The target is a TIM barrel protein from unclassified Caldilineaceae: MESRLDQIRIGNAPCSWGTLEFGSLKDDRISWDTMIDELAEAGYTGTELGDWGFFPTDPHHLAAALAERSLDMTGAYVGTRLEDATQQAEIVEHNLMIARQLRAVADLNHQDHAPFLVIAADNGSDPVRIQNAGRIIPDMELEDDLWPVLGETVNRIAVAARDEAGIASVVHFHAAGWIETPREIDRLLEYVGDHVNLVFDTGHFALGAGRADTVLATMDRLASRIGYVHFKDWSSRLAAEVAEAELDYFQAVAKGVFCELGQGDVDFPAVRDWLLRTGYTGYVTVEQDVVAGLGSPFESAQRNRRYLADIGFVN

The starting design is a 69-residue helical minibinder: MEMTLEELYDLLAEISDEFFEGGGESYEDYLDMFDERMADLKERNPFRYFELKRSFDQYYYIYKVLEEQ

Predicted complex (target, then binder):
């Protein structure tokens, strides 16, 4: 029982290598197979999928490549216009396609950990949300009559993934999307069913709350609704500079507001203790945005994994 | 034949480089260039289109950050 840190495994994701989201289009892009070589060498035992097409889309090919490196498939982040009723059926089918890939890979490799479909709102389409990430006020929130649409979309995705692919779903609150702040997280939970839980991302929570010192209290309050955890750190000092300069979300990320684990204000030893106290098992996934000055993504991933080892995570 | 995701992201990098190397400044003109060049993709695959537009938006700010260094 008290060795339960050895029942918590540490994964990572393609976004930590800046694959198709930051910097990767500037001739320094890493191939998918080199990325998972580095991920495994850095000491992670699982990976999320990344954007569709970054990894091989043939599930036999992907499963074999992961198995060769002793890696689990842990989930897939899928950001869509959840609030757009005109696209709802297409959004459900798109998410289901990805859930089927997760199921196929997990089955082919006989995984003892089921991957999650990570449902998210789009974080790149609304200029007010992009401009004001980290400083959202109620006037910037999704319109009241669209919350039932967003909730219905999430519920339909989760039902389809569960019933047709055997894949559980979690929702990722995320800066610059429609679900960023603690108030918006609570609002989401009013509209989604019991069959949908959260992935709790420590860095995105701190950014949306504007402070890291409520992470643990919020995880305690929402404990029955947290199905998955992402580790991301956040710097209140850099966030204050972002707010002072009125920088948008992408500028804030480039400035390094999401810093390496242990360099910001998230109390990861306390979150570790929460994982133990609540009996959490399975994966925690590290996500580290690529930031100038951190050296290679591989070196950054190694430092993040070492930090987690230093506070007791063994794989 | 449809472009791979990698080919599409190569295209995005080319469009972004073309804009800034041509002396482009306006964020609105930057997004207009994407909308014009990727109009066929929007019709064929709107989910890919919005994924790519998000990344294209990010490159504007990354370029501005790198330019200021």
């Amino acid at each position: 029982m008290e060795s339960r840190l050895d029942q918590i495994r540490i994964g990572n994701a393609p976004c930590s290598w800046g694959t198709l989201e930051f910097g990767s289009l500037k001739d320094d892009r890493i191939s998918w197979d080199t990325m998972i070589d580095e991920l495994a060498e850095a000491g992670y035992t699982g990976t999320e999928l990344g954007d569709w097409g970054f990894f091989p889309t043939d599930p036999h090919h992907l499963a074999a490549a992961l198995a060769e490196r002793s890696l689990d498939m842990t989930g897939a982040y899928v950001g869509t216009r959840l609030e757009d009723a005109t696209q709802q059926a297409e959004i459900v089918e798109h998410n289901l396609m990805i859930a089927r890939q997760l199921r196929a890979v997990a089955d082919l490799n006989h995984q003892d950990h089921a991957p999650f479909l990570v449902i998210a709102a789009d974080n790149g389409s609304d200029p007010v949300r992009i401009q004001n990430a980290g400083r959202i006020i109620p006037d910037m929130e999704l319109e009241d009559d669209l919350w039932p649409v967003l909730g219905e979309t999430v519920n339909r995705i989760a039902v389809a993934a569960r019933d047709e692919a055997g894949i559980a779903s979690v929702v990722h609150f995320h800066a610059a999307g429609w679900i960023e702040t603690p108030r918006e997280i609570d609002r989401l939970l009013e509209y989604v069913g019991d069959h949908v839980n959260l992935v709790f991302d420590t860095g995105h929570f701190a950014l949306g709350a504007g402070r890291a010192d409520t992470v643990l209290a919020t995880m305690d309050r929402l404990a029955s609704r947290i199905g998955y955890v992402h580790f991301k750190d956040w710097s209140s000092r850099l966030a204050a500079e972002v707010a002072e300069a009125e920088l948008d979300y992408f500028q804030a990320v480039a400035k390094g507001v999401f810093c390496e684990l242990g360099q910001g204000d998230v109390d990861f030893p306390a979150v570790r203790d929460w994982l133990l106290r609540t009996g959490y098992t399975g994966y925690v996934t590290v996500e580290q945005d690529v930031v100038a000055g951190l050296g290679s993504p591989f070196e950054s991933a190694q430092r993040n994994r070492r930090y987690l080892a230093d506070i007791g995570f063994v794989n | 034949m449809e472009m791979t995701l990698e080919e599409l992201y190569d295209l995005l990098a080319e469009i972004s480089d073309e804009f800034f190397e041509g002396g482009g400044e306006s964020y609105e003109d930057y997004l207009d260039m994407f909308d014009e060049r990727m109009a066929d993709l929007k019709e064929r695959n709107p989910f890919r289109y919005f994924e790519l537009k998000r990344s294209f938006d990010q490159y504007y700010y990354i370029y501005k950050v790198l330019e200021e260094q």

The site spans several target loops and helices. It offers hydrophobic surface at L20, around W52 and F54, at I91, and along F250, V253 and A254, with the charged R29, D51, R81, D122 and D248 among these patches. All structures and binding changes here are a model's predictions, not measurements.

## Mutant 1: R48V and Y63H

R48V and Y63H, both in binder helix 3, reduce predicted binding. Neither this mutant nor the start settles reliably on the target, so there are no contacts to explain the difference. The start remains the working design.

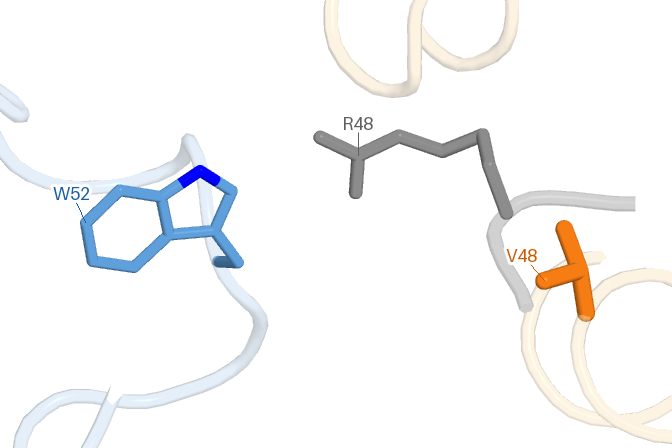
R48V near target W52, with the old side chain gray, the new one orange and target residues blue. Here and below, any dashes link polar atoms that lie close in one sampled model; the discussion ignores those that don't recur across predictions.

## Mutant 2: D57L and Y59M

With D57L and Y59M in helix 3, predicted binding improves. The binder now takes a defined position, with its L57 against target F250 and its M59 brushing target L20 and G23. Leucine plausibly suits a phenyl ring better than a charged aspartate does, though either substitution could be responsible. Both are carried forward.

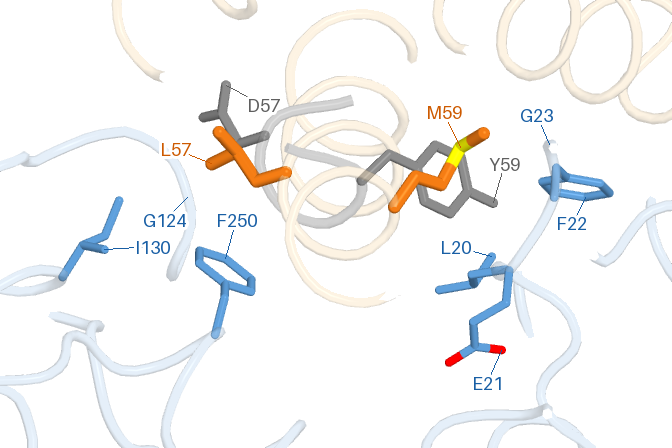
D57L and Y59M, with target residues including L20, G23 and F250.

## Mutant 3: Y27K and Q58M

Adding Y27K in helix 2 and Q58M in helix 3 improves predicted binding. Where the tyrosine only grazes target D248, the lysine forms a salt bridge. The methionine keeps glutamine's contact with target F250 and also reaches V253. The charge pair, the added hydrophobic contact or both seem to outweigh a lost contact between binder L5 and target D51. The pair joins the working design.

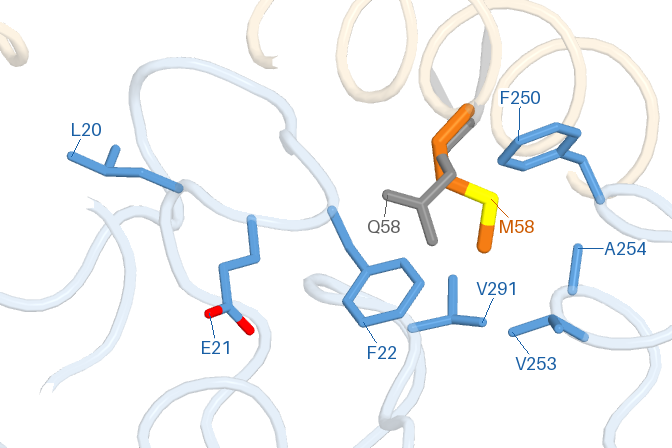
Q58M, with target residues including F250, V253 and A254.

## Mutant 4: A13T and F47L

A13T in helix 1 and F47L in helix 3 leave predicted binding essentially unchanged. Leucine lies against the same target residues as phenylalanine: T80, E90, I91 and H94. That patch apparently does not require an aromatic ring. Threonine stays peripheral, skimming target R29 as well as K26. Neither is kept.

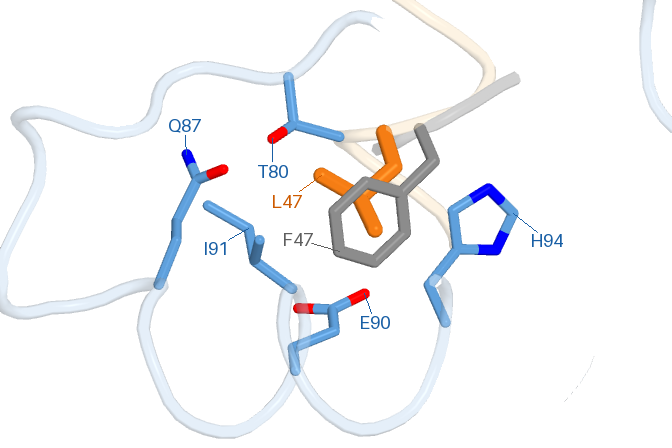
F47L beside target T80, Q87, E90, I91 and H94.

## Mutant 5: L5V and S55Q

Combining L5V in helix 1 with S55Q in helix 3 greatly reduces predicted binding. In the working design, L5 rests on target G53 and F54, while S55 lightly meets target L20 and E21. The mutant can no longer be placed with confidence. Valine may be too short, or glutamine too bulky, and both are dropped.

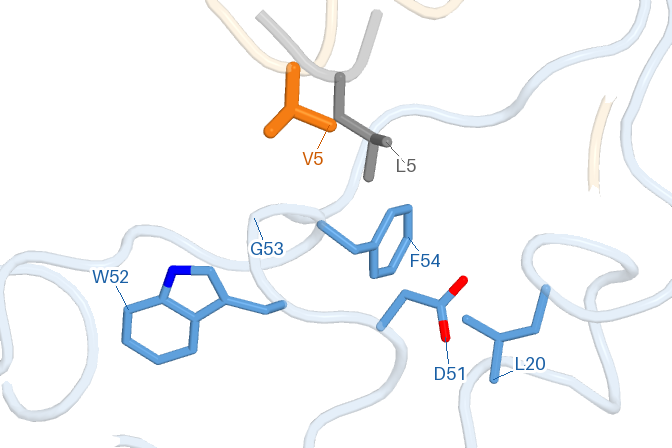
L5V, with target residues including G53 and F54.

## Mutant 6: L5F and E6R

The helix 1 substitutions L5F and E6R lower predicted binding. Phenylalanine retains leucine's contacts with target G53 and F54. At binder position 6, however, a glutamate at the fringe of target R29 becomes a positive charge close to it. Repulsion is a reasonable suspect, although the larger ring could also cost something. The working design stands.

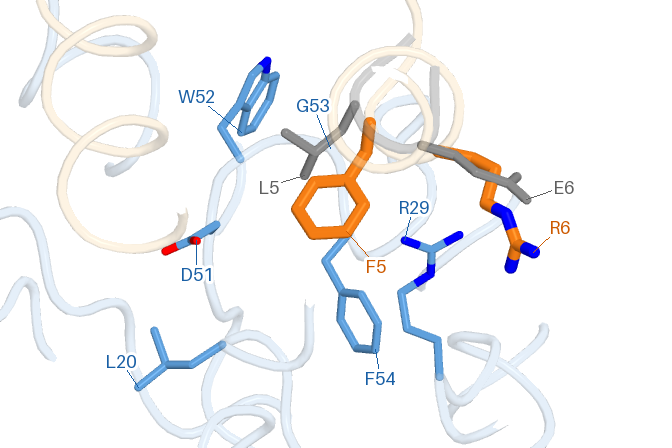
L5F and E6R, with target residues including R29, G53 and F54.

## Mutant 7: Y9Q and R48S

With Y9Q in helix 1 and R48S in helix 3, predicted binding falls. Glutamine trades the tyrosine's contacts with target L20 and G23 for one with R29. Serine loses the arginine's hydrogen bond to the backbone of target W52 and finds no lasting replacement. Either loss could matter, and neither substitution is retained.

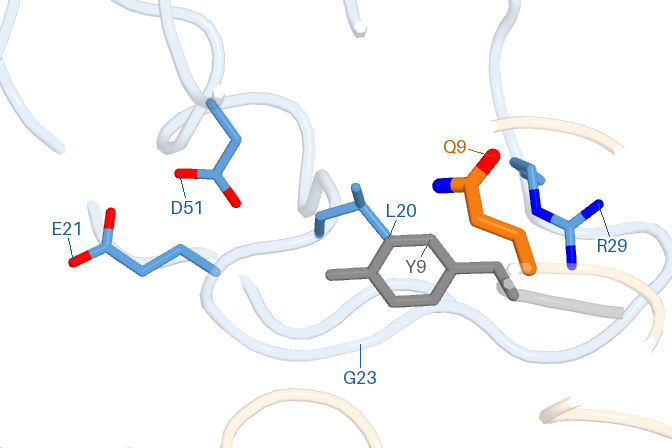
Y9Q, with target residues including L20, G23 and R29.

## Mutant 8: F50D

F50D, alone in helix 3, improves predicted binding. The phenylalanine simply leans on target R81, whereas aspartate forms a salt bridge with it. The new carboxylate also lies near target D122, but attraction to the arginine appears to outweigh that repulsion. D50 enters the working design.

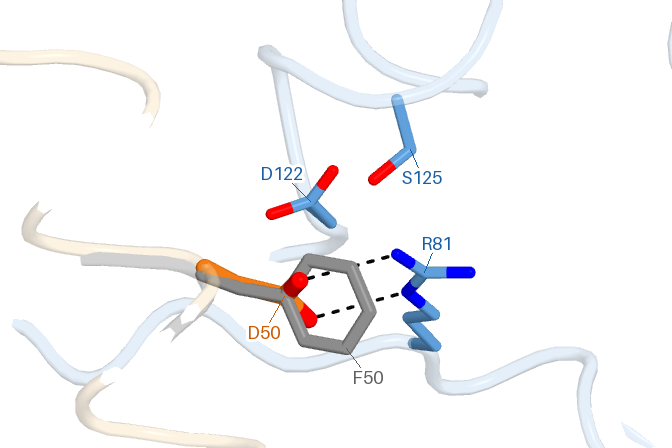
F50D beside target R81, D122 and S125.

## Mutant 9: L5M and M58L

L5M in helix 1 and M58L in helix 3 sharply reduce predicted binding. Binder position 5 loses target L20 and F54, keeping only G53. Position 58 stays on target F250 but exchanges F22 and V253 for T19 and L20. The hydrogen bond from binder R48 to target W52 also disappears. Both substitutions preserve hydrophobicity, which suggests that shape matters at one or both positions. They are discarded.

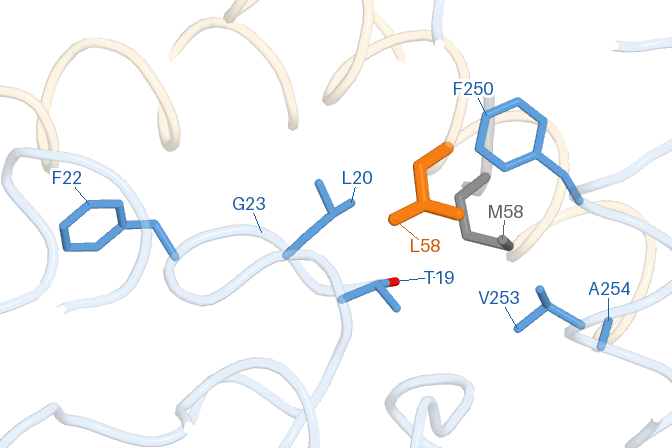
M58L, with target residues including T19, L20, F22, F250 and V253.

## Mutant 10: Y9E

After Y9E in helix 1, predicted binding is about the same. Tyrosine hydrogen-bonds to the backbone of target L20 and lies against L20 and R29, while glutamate makes only a glancing contact with R29. The contacts do not explain why so little changes. This tolerance hints that R48S is the costlier half of mutant 7. The working design keeps Y9.

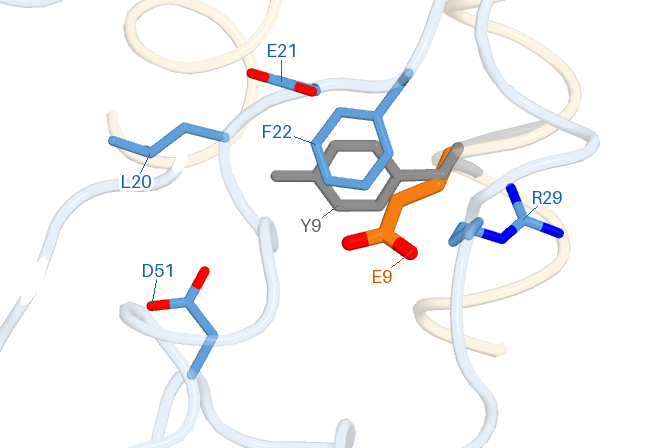
Y9E, with target residues including L20 and R29.

## Mutant 11: D50Y

D50Y in helix 3 weakens predicted binding. Tyrosine still contacts target R81, but the salt bridge is gone. Both aromatic residues tried here fare worse than aspartate, supporting the idea that this position benefits more from negative charge than from a ring. D50 stays.

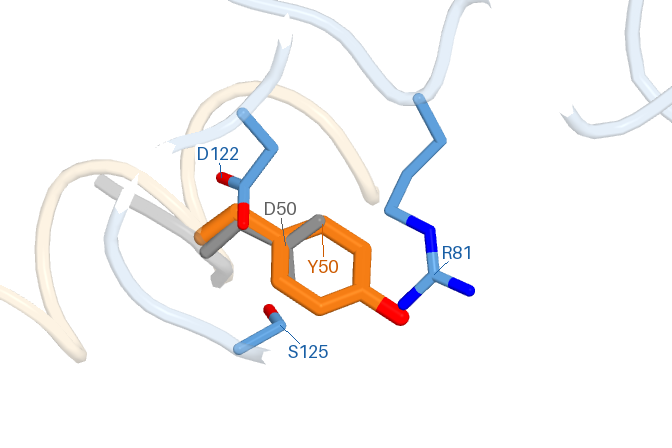
D50Y beside target R81, D122 and S125.

## Mutant 12: E6R and R54M

When E6R in helix 1 is paired with R54M in helix 3, predicted binding is reduced. Binder R6 gains a hydrogen bond to the backbone of target R29 but again brings like charges together. Methionine preserves the contacts with target N123, G124 and F250, yet gives up a salt bridge to D122 and a hydrogen bond to N123. Electrostatics could explain a penalty at either position. Neither substitution goes forward.

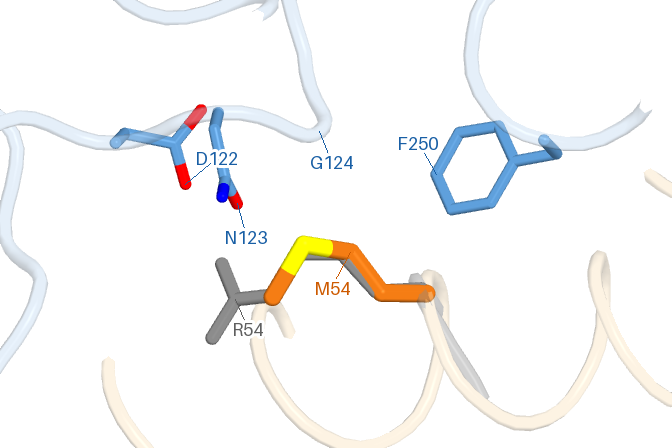
R54M beside target D122, N123, G124 and F250.

## Mutant 13: A13Y and R48M

A13Y in helix 1 and R48M in helix 3 bring a drop in predicted binding. Alanine has no consistent partner, whereas tyrosine reaches target S24, L25, K26 and R29 and hydrogen-bonds to the S24 backbone. Methionine, meanwhile, only skims target W52 and cannot donate arginine's hydrogen bond. That loss may outweigh the new contacts, though the tyrosine is not tested alone. The working design is unchanged.

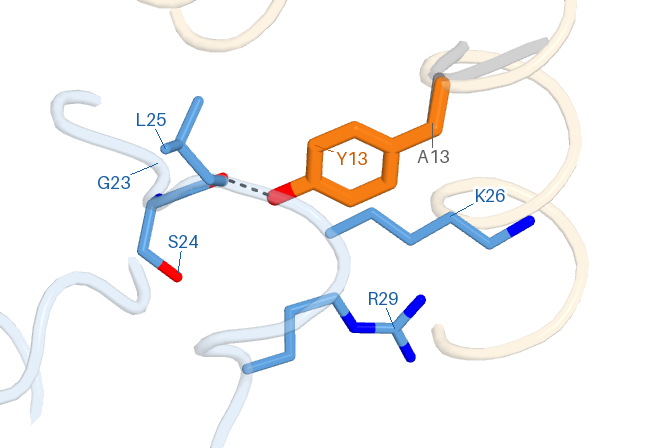
A13Y beside target G23, S24, L25, K26 and R29.

## Mutant 14: Y61A and Y63H

With Y61A and Y63H in helix 3, predicted binding improves greatly. Alanine gives up the tyrosine's hydrogen bond and packing with target D248 but remains against F250 and Q251. Elsewhere, binder L57 gains target G124 and binder V65 gains target A254, while binder R54 loses its hydrogen bond to target N123.

Removing a bulky ring may let the helix seat more closely. Position 63 makes no persistent target contact with either side chain, but an indirect contribution cannot be excluded. Both substitutions are adopted.

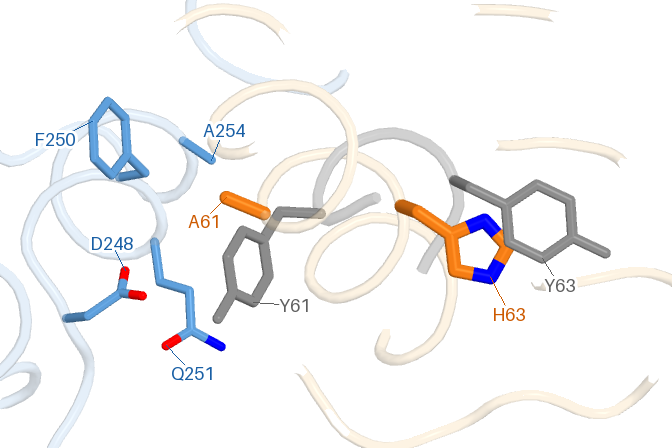
Y61A and Y63H, with target D248, F250, Q251 and A254.

## Mutant 15: Q69F

Q69F, at the binder's C-terminus, makes little difference to predicted binding. Glutamine just reaches target A292, phenylalanine finds no stable partner, and binder L66 loses its own contact with A292. This end of the interface seems to contribute little, and the substitution is not kept.

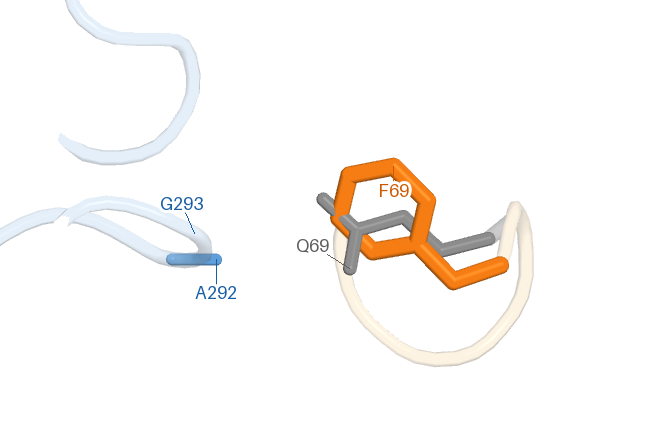
Q69F, with target A292 and G293.

## Mutant 16: M58F and V65I

With M58F and V65I in helix 3, predicted binding holds roughly steady. Phenylalanine keeps target E21, F250 and V253 but loses A254, and isoleucine keeps target K255 but loses A254 and A292. Binder R54 gains target F250, while binder L66 loses target A292. The preserved hydrophobic contacts may be enough to absorb these shifts. Neither substitution is adopted.

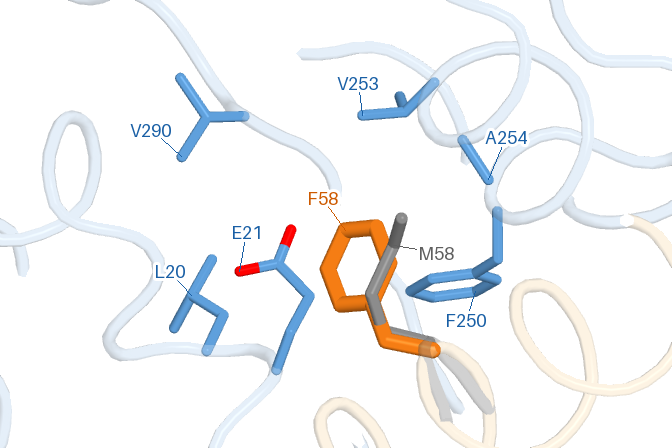
M58F, with target residues including E21, F250, V253 and A254.

## What the target wants

The best design is mutant 14, with predicted binding far above the start. It carries Y27K, F50D, D57L, Q58M, Y59M, Y61A and Y63H: MEMTLEELYDLLAEISDEFFEGGGESKEDYLDMFDERMADLKERNPFRYDELKRSFLMMYAIHKVLEEQ

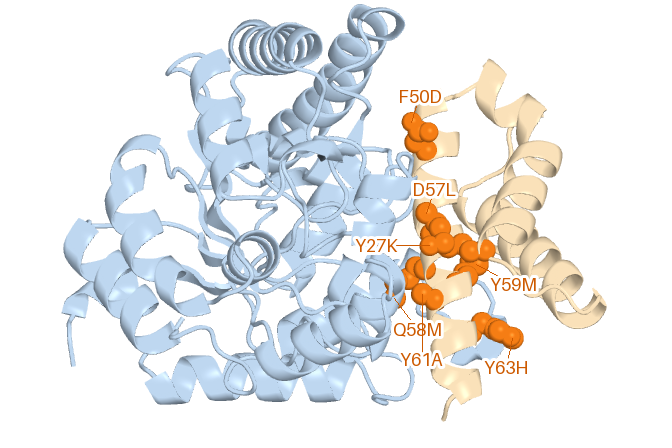
The final complex, with the target pale blue, the binder pale orange and side chains that differ from the start as orange spheres.

The predictions favor an interface carried mainly by binder helix 3, with a hydrophobic face against target F250, V253 and A254. That means leucine at 57, methionine at 58 (phenylalanine appears tolerated) and probably a small residue at 61. Binder position 47 accepts phenylalanine or leucine against the patch around target I91. In helix 1, leucine is the safest choice at 5, although its alternatives are only tested in pairs.

Around these contacts, the predictions favor complementary polar groups. The clearest case is binder D50 opposite target R81. Paired substitutions also support binder K27 opposite target D248, binder R54 opposite target D122, and binder R48 at the backbone of target W52.

They argue against an aromatic residue at binder position 50, an arginine at 6 beside target R29, and removal of the arginines at 48 and 54. The substitutions tried at binder positions 9, 13 and 69 bring no predicted gain.